# Reading an antibody interface with a lactoylglutathione lyase family enzyme

The target is a catechol 2,3-dioxygenase-like enzyme of the lactoylglutathione lyase family, from Alphaproteobacteria. Its site spans strands, loops and part of a helix, and mixes aromatic side chains with acidic ones.

Target sequence: MKRAFTNILTDDVDGTASFYESLLGLRRSGDFGWFVLLAHPDMPAFELGVLDNSHETIPSGHDALPGGTMLTFVVDAVEAIHKTASELGVEIVQAPTDLSYGQRRVLLRDPNGTLVDVSAPIR

The binder is an antibody Fv with a heavy chain (HC) and a light chain (LC).

Starting sequences: VH: QVQLVQSGAEVKKPGASVKVSCKASGYTSTKNIAHWVRQAPGQGLEWMGYITVSIGITKYAPRLQDRVTMTRDTSTSTVYMELSSLRSEDTAVYYCARQDRKDYLYWGQGTTVTVSS VL: DVVMTQSPLSLPVTLGQPASISCKSSQSVLKILGLTMLNWFQQRPGQSPRRLIKWASKRDSGVPDRFSGSGSGTDFTLKISRVEAEDVGVYYCMQEGHFSWTFGQGTRLEIK

Here is the predicted structure of the unmutated complex.
């Protein structure tokens, strides 16, 4: 195995990429219009692809928006991200909540309906 | 059917600026990238940069970064390229090219810019 | 900095004969999702460029099948199996980088 990453299929590549850039500090490491590759400067092995669901390489009938997945990002504290999400009008599915397994979580929804779990250890 | 129509030819003096427009017709989406490419007389193609139409992110060729500005107006489906501090070597045909998300690449007809003293 | 080098720069061809144009990249051409980001363009006299080949070998829509592309890594070739009068013009290879385009210097095809 040489490389592995997730592609988010979407009809709004720029809007989806901007969500992860604005909230999680991801940066574009490539932009081809129909495809954006996102990375994090402190995590060189991490990659997240944002792929136009109308691209000719996607088989007919397999262009659905994401479903049944949740993306998890572990950060130092969730409050700054919660505040930024509120200011940008991002859907907040669950406000910051302390969970029984020792994490404080804010639960967001990206432009395609994907759940985004932003979590930090409880002190 | 997509067509890209660019603004007309321009004659400029050194030190001036030029702003070239590129309007898409038959195109209702802002979900594409617009590139600008120029071609000096008798020369090859030189990439100048791009703008993402929906959110306005730009990337410019390093040789031109200090003098080029790209903008867009999504309400009219128009992108713009402005080149400042013109020199005689900026005399060229300026093309816009828009890459749609269905794998088509469309080119404008070109805009001749002549910089003469 | 990626440099794309074409050869020959001038290509006189007898009508009906094959033609071949080489393009060499100073670095391995980017692969994205298994696609080699190498393109070929044709510019007829007085016209805007037109893409002929994408992904090193895939003909663009409406391109005649006498045009074919091949190659990988740093070495690429455009072939015309039988040159027609309408093929007169300049041919460019172009690689797509992560954010940028880089063109070769062009190959002028002329009928002898």
């Amino acid at each position: 195995m040489k490389r592995a990453f997730t592609n988010i299929l979407t009809d709004d590549v720029d809007g989806t990429a901007s969500f992860y850039e604005s909230l999680l500090g991801l940066r574009r490491s490539g932009d081809f219009g129909w495809f954006v590759l996102l990375a994090h400067p402190d995590m060189p092995a991490f990659e997240l692809g944002v792929l136009d669901n109308s691209h000719e390489t996607i088989p007919s009938g397999h262009d659905a928006l994401p479903g049944g997945t949740m993306l998890t990002f572990v950060v130092d504290a969730v409050e700054a991200i919660h505040k930024t999400a509120s200011e940008l009008g991002v859907e907040i599915v669950q406000a910051p909540t302390d969970l029984s397994y020792g994490q404080r979580r804010v639960l967001l929804r990206d432009p395609n309906g994907t759940l985004v779990d932003v979590s930090a250890p409880i002190r | 059917q997509v067509q890209l129509v660019q603004s007309g030819a321009e004659v400029k003096k050194p030190g001036a600026s030029v702003k070239v427009s590129c309007k898409a017709s038959g195109y209702t989406s802002t979900k594409n990238i617009a590139h600008w490419v120029r071609q000096a007389p008798g020369q090859g193609l030189e990439w100048m940069g791009y703008i993402t139409v929906s959110i306005g992110i730009t990337k410019y060729a390093p040789r031109l970064q200090d003098r080029v500005t790209m903008t867009r107006d999504t309400s009219t489906s128009t992108v713009y390229m402005e080149l400042s501090s013109l020199r005689s070597e900026d005399t060229a045909v300026y093309y816009c090219a828009r890459q749609d998300r269905k794998d088509y690449l469309y080119w404008g007809q070109g805009t001749t810019v002549t910089v003469s003293s | 900095d990626v440099v794309m080098t074409q050869s020959p720069l001038s290509l006189p061809v007898t009508l009906g004969q094959p033609a071949s144009i080489s393009c060499k990249s100073s670095q391995s051409v980017l692969k994205i999702l298994g696609l080699t980001m190498l393109n070929w363009f044709q510019q007829r006299p007085g016209q805007s460029p037109r893409r002929l080949i994408k992904w090193a070998s895939k003909r663009d829509s409406g391109v005649p099948d006498r045009f074919s592309g091949s190659g990988s890594g740093t070495d690429f070739t455009l072939k015309i199996s039988r040159v027609e009068a309408e093929d007169v013009g300049v041919y460019y290879c172009m690689q797509e980088g992560h954010f940028s385009w880089t063109f070769g210097q062009g190959t002028r095809l002329e009928i002898k």

Numbering is sequential along each chain. Binder residues carry HC or LC, and all others belong to the target. Structures and binding effects alike are computed, not measured, and may be mistaken. Each round is compared with the parent sequence, meaning the best design so far.

## The light chain's CDR-L3 and framework

What is mutating LC histidine 98 to leucine likely to do to binding? It likely enhances it, and the mutation enters the parent sequence. Histidine lies against Ser29 and Gly30 and hydrogen-bonds to the Ser29 backbone. Leucine gives up Ser29 but keeps the Gly30 contact and the backbone-to-backbone hydrogen bond with Asp31. No new contact explains the gain, though leucine may be cheaper to remove from water.

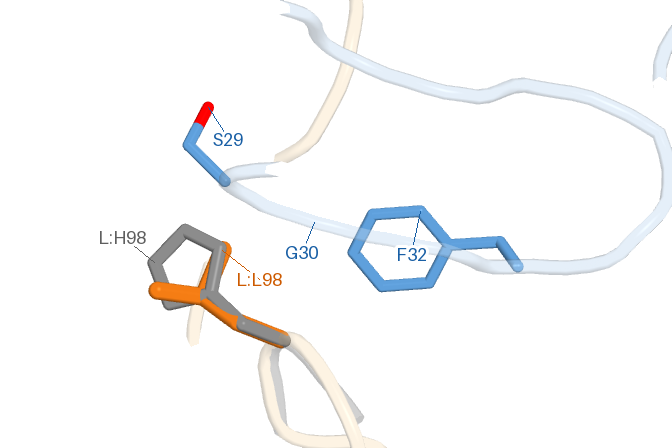
LC histidine 98 (gray) to leucine (orange), with the target's Ser29, Gly30 and Phe32 in blue. Here and below, any dashes link polar atoms that lie close in one sampled model; the description keeps to bonds found in a majority of the models.

Does LC glycine 97 to tryptophan compromise binding relative to the parent sequence? Yes, it is predicted to compromise it severely, so glycine stays. Glycine only grazes Phe32, and with tryptophan the antibody cannot be placed reliably on the target. The loop may lack room for so large a ring, or may need glycine's backbone freedom.

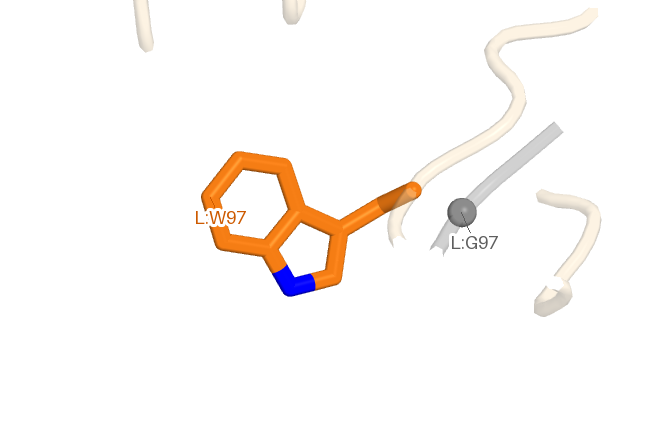
LC glycine 97 to tryptophan, with no target residue near enough to draw.

Would you expect LC lysine 54 to glutamate to loosen this binder's hold? No, the predicted hold is about the same, and lysine is kept. A salt bridge with Glu56 gives way to neighboring negative charges, and HC Asp103 also comes near Glu56. Meanwhile, HC Arg101 gains a hydrogen bond to the target's Ser54. That may compensate, or water may screen the charges.

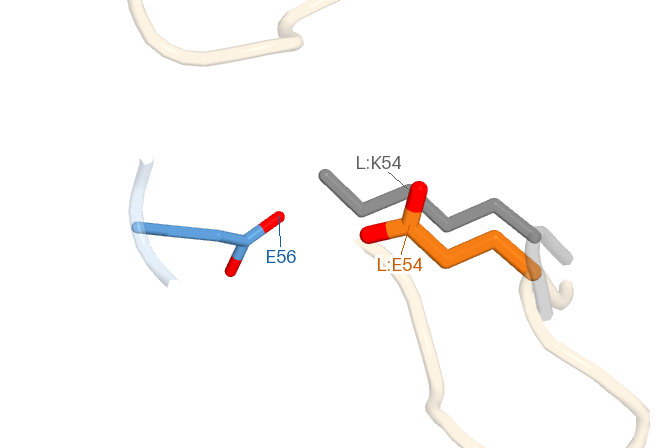
LC lysine 54 to glutamate, beside the target's Glu56.

## Across the loops of both chains

What are HC threonine 52 to asparagine, HC arginine 101 to leucine and LC leucine 98 to glutamate together likely to do to binding? They likely diminish it greatly, and none is kept. In the parent sequence, HC Thr52 brushes Asp14, Arg28 and Asp31, while LC Leu98 rests on Gly30. HC Arg101 lies against Asp11, forms a salt bridge with Asp52 and hydrogen-bonds to Asn53. The variant has no dependable bound structure. Removing a positive charge and adding a negative one plausibly suits this acidic site poorly, but this round cannot apportion blame.

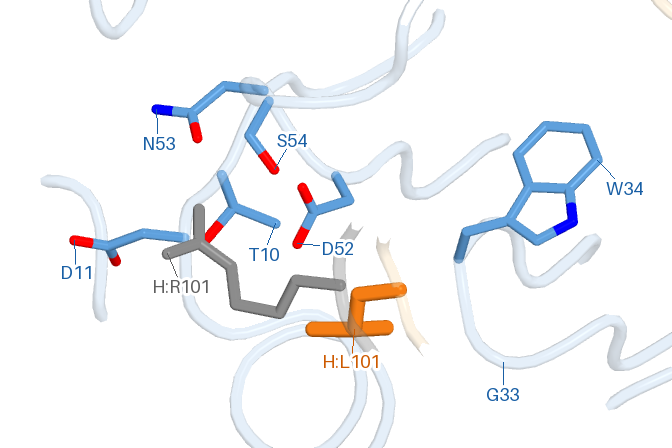
HC arginine 101 to leucine, among target residues including Asp11, Trp34, Asp52 and Asn53.

Does combining LC leucine 35 to tyrosine, LC leucine 98 to valine and LC phenylalanine 99 to leucine compromise binding? Yes, the predicted loss is large, and the parent sequence stands. Beforehand, LC Leu35 touches Trp34 and Thr57, LC Leu98 meets Gly30, and LC Phe99 covers Arg28 through Asp31. Afterward, the complex is too uncertain to read. The replacements remain largely hydrophobic, which suggests that shape matters at one or more of these positions.

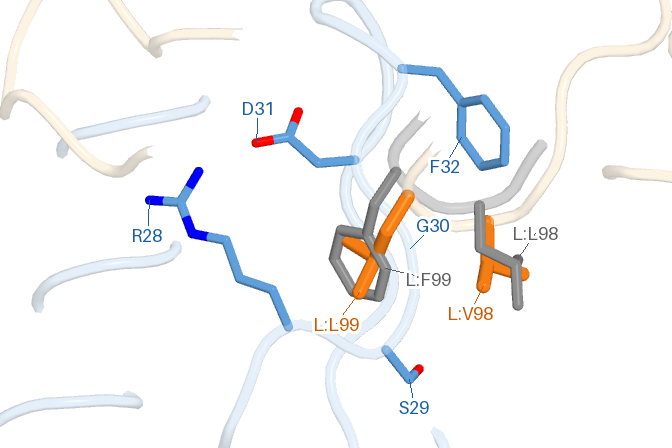
LC leucine 98 to valine and LC phenylalanine 99 to leucine, along the target's Arg28 through Phe32.

## CDR-L1 and CDR-H1

Would you expect LC leucine 33 to tyrosine to loosen the hold on the target? Yes, the modelled hold loosens, so leucine remains. Leucine nestles among Phe5, Trp34, Phe35 and Leu51. Tyrosine keeps Leu51 and hydrogen-bonds to Asn7 but loses the aromatic neighbors, and LC Leu35 slips off Thr57. The new polar bond apparently does not repay the lost hydrophobic packing.

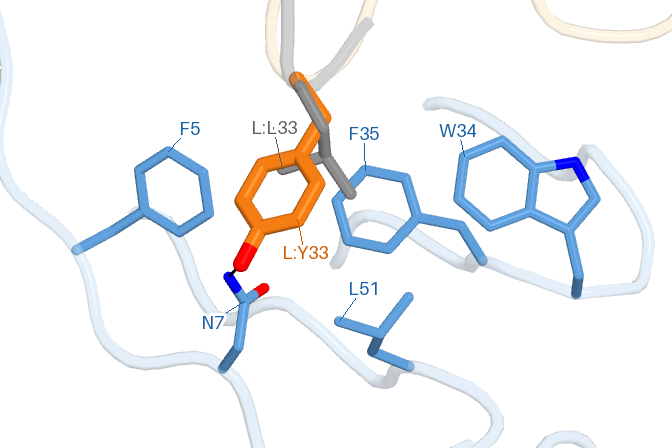
LC leucine 33 to tyrosine, with the target's Phe5, Asn7, Trp34, Phe35 and Leu51.

What is HC lysine 31 to asparagine likely to do to binding? Likely very little, and the parent sequence retains lysine. Lysine hydrogen-bonds to the Asp11 backbone and leans on Asp12, whereas asparagine hydrogen-bonds to Asp12. Trading one polar contact for another seems to come out even.

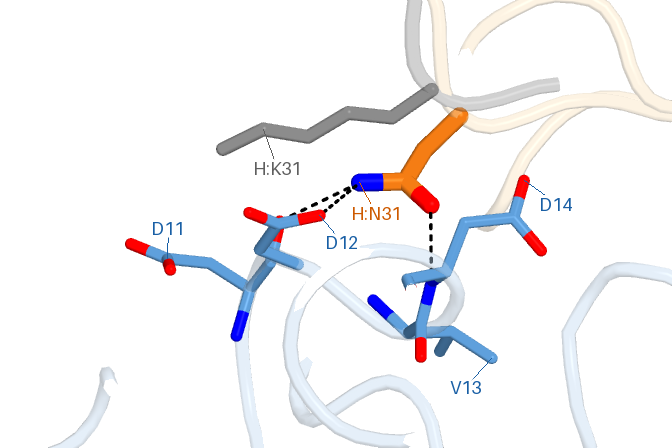
HC lysine 31 to asparagine, near the target's Asp11, Asp12, Val13 and Asp14.

## CDR-H2 and the CDR3 loops

Do HC tyrosine 50 to asparagine, HC isoleucine 57 to histidine and LC leucine 98 to isoleucine together compromise binding? Yes, predicted binding is weaker, and all are dropped. HC position 50 loses its faint touch on Asp31, and HC position 57 leaves Arg28. LC Ile98 keeps the backbone bond with Asp31 but no longer meets Gly30. New contacts, HC Ile33 with Asp31 and HC Ser54 with Asp14, appear insufficient to offset these losses, whose separate costs are unknown.

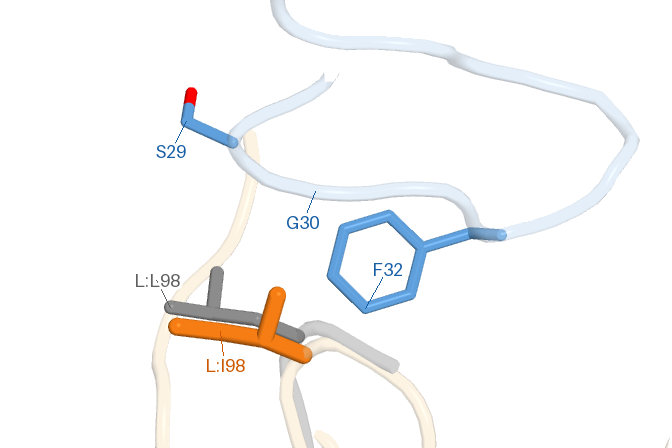
LC leucine 98 to isoleucine, with the target's Ser29, Gly30 and Phe32.

Would you expect HC isoleucine 57 to leucine, HC arginine 101 to tyrosine and LC glycine 97 to glutamine to loosen the hold? No, together they are predicted to tighten it, and all enter the parent sequence. HC Leu57 still rests on Arg28, and LC Gln97, like glycine, just skims Phe32. HC Tyr101 gives up arginine's salt bridge with Asp52 and its contacts with Asp11 and Asn53. It instead fits against Val13, Gly33, Trp34 and Asp52 and hydrogen-bonds to Asp14.

Elsewhere, HC Lys31 takes over the salt bridge with Asp52, HC Ile33 meets Phe32, and HC Ser54 settles against Asp14. The tyrosine is a plausible source of the gain, but this round does not isolate it.

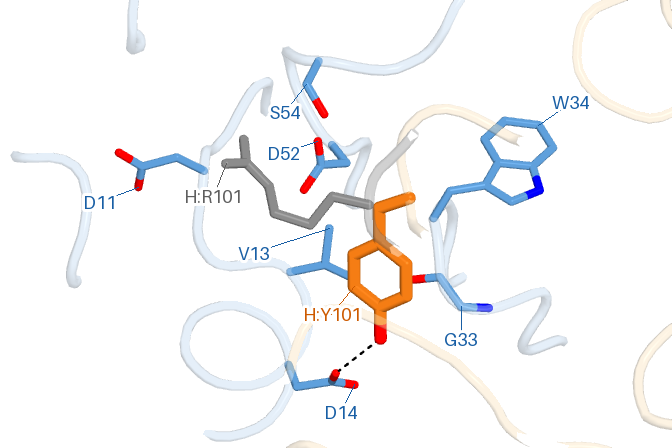
HC arginine 101 to tyrosine, among target residues including Val13, Asp14, Gly33, Trp34 and Asp52.

What is returning LC glutamine 97 to glycine likely to do to binding? It likely enhances it, and glycine is carried forward. Either residue makes only glancing contact with Phe32, and HC Ser54 loses its packing against Asp14, so the contacts do not explain the gain. Taken with the tryptophan result, it suggests that the loop sits best without a side chain here.

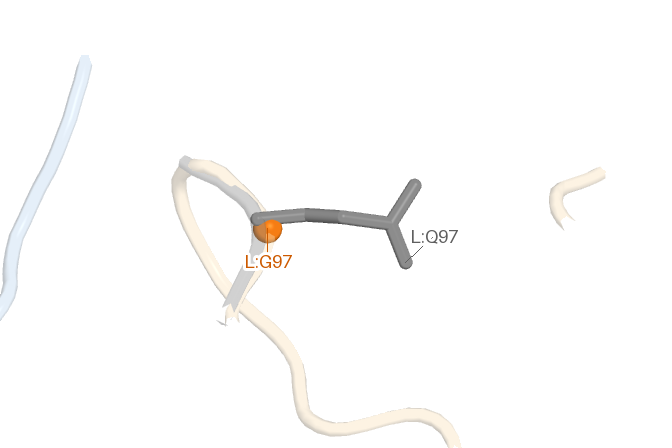
LC glutamine 97 to glycine, with no target residue close enough to show.

Does HC tyrosine 101 to lysine compromise binding relative to the parent sequence? Yes, computed binding falls sharply, so tyrosine stays. Lysine touches only Asp52, abandoning Val13, Asp14, Gly33 and Trp34. HC Lys31 loses its salt bridge, HC Ile33 leaves Phe32, and HC Lys102 loses a backbone hydrogen bond with Glu56, although LC Leu35 gains contact with Trp34. Even beside acidic residues, positive charge seems a poor substitute for the ring's fit.

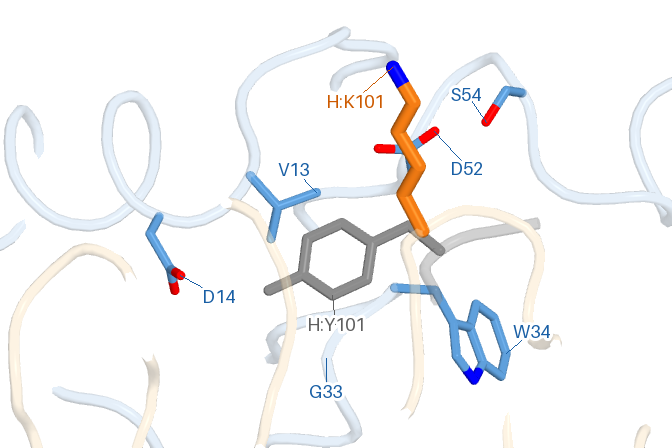
HC tyrosine 101 to lysine, with the target's Val13, Asp14, Gly33, Trp34, Asp52 and Ser54.

Would you expect LC leucine 98 to aspartate to loosen this binder's hold? Yes, it is predicted to loosen it greatly, and leucine is retained. Leucine covers Gly30 while its backbone pairs with Asp31, but aspartate yields no trustworthy bound arrangement. A carboxylate here may be costly to bury and repelled by Asp31, consistent with the earlier round that included glutamate.

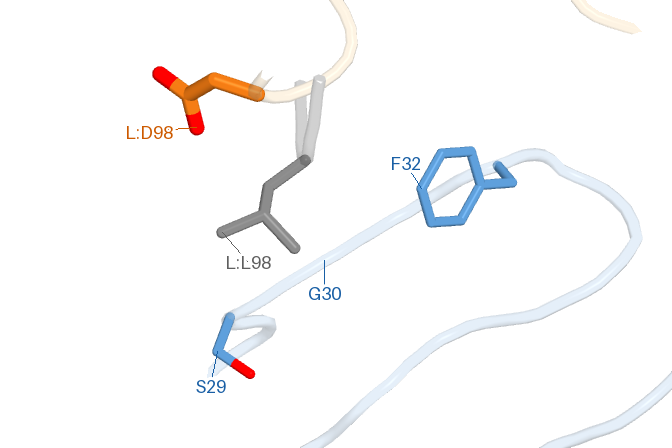
LC leucine 98 to aspartate, beside the target's Ser29, Gly30 and Phe32.

What is HC tyrosine 50 to histidine likely to do to binding? Likely nothing much, and the parent sequence is unchanged. Tyrosine scarcely reaches Asp31, and histidine makes no lasting target contact. HC Ile33 also loses Phe32, which suggests that neither contact contributes much.

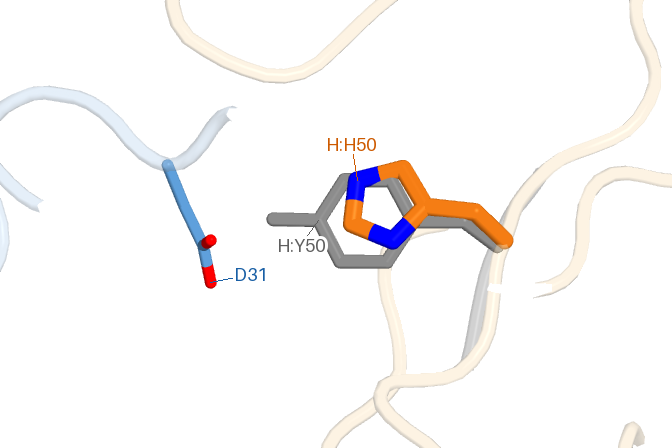
HC tyrosine 50 to histidine, near the target's Asp31.

Does HC tyrosine 101 to asparagine compromise binding? Yes, it is expected to compromise it severely, and tyrosine remains. Asparagine touches Asp52 and hydrogen-bonds to it and to the target's Ser54, but leaves Val13, Asp14, Gly33 and Trp34. The supporting contacts of HC Lys31, HC Ile33 and HC Lys102 vanish, as they do with lysine. A small polar group apparently cannot replace a ring that spans this surface.

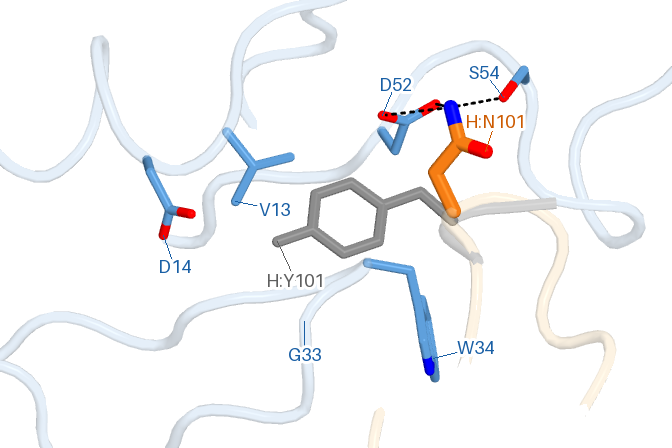
HC tyrosine 101 to asparagine, with the target's Val13, Asp14, Gly33, Trp34, Asp52 and Ser54.

## The whole interface

The best design carries HC isoleucine 57 to leucine, HC arginine 101 to tyrosine and LC histidine 98 to leucine. It is predicted to bind far better than the start, and its interface is modelled with confidence.

Final sequences: VH: QVQLVQSGAEVKKPGASVKVSCKASGYTSTKNIAHWVRQAPGQGLEWMGYITVSIGLTKYAPRLQDRVTMTRDTSTSTVYMELSSLRSEDTAVYYCARQDYKDYLYWGQGTTVTVSS VL: DVVMTQSPLSLPVTLGQPASISCKSSQSVLKILGLTMLNWFQQRPGQSPRRLIKWASKRDSGVPDRFSGSGSGTDFTLKISRVEAEDVGVYYCMQEGLFSWTFGQGTRLEIK

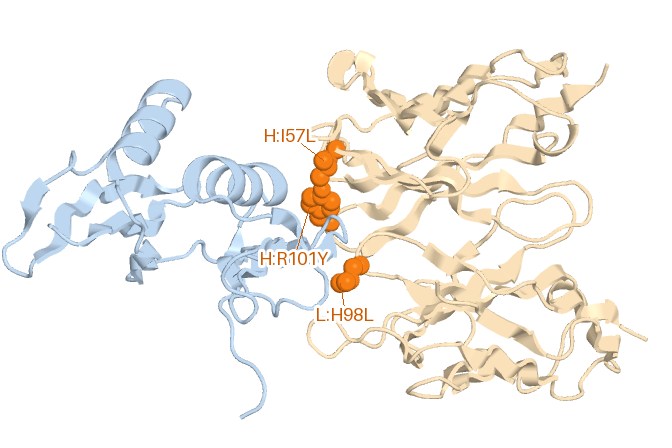
The final complex, with the target pale blue, the binder pale orange and side chains that differ from the start as orange spheres.

Against this target, the predictions favor tyrosine at HC 101, where the ring lies across Val13, Gly33, Trp34 and Asp52 and the hydroxyl can bond to Asp14. They favor leucine at LC 33 for the hydrophobic patch around Phe35, leucine at LC 98 over Gly30, and glycine at LC 97. An aliphatic residue at HC 57 and phenylalanine at LC 99 cover Arg28, though neither position is tested alone. HC 31, HC 50 and LC 54 each tolerate the single mutation tried, although the HC 31 test precedes its salt bridge with Asp52.

The predictions disfavor lysine or asparagine at HC 101, tyrosine at LC 33, bulk at LC 97 and negative charge at LC 98. Although the site is acidic, they favor keeping well-fitted packing over trading it for a positive charge or a new hydrogen bond.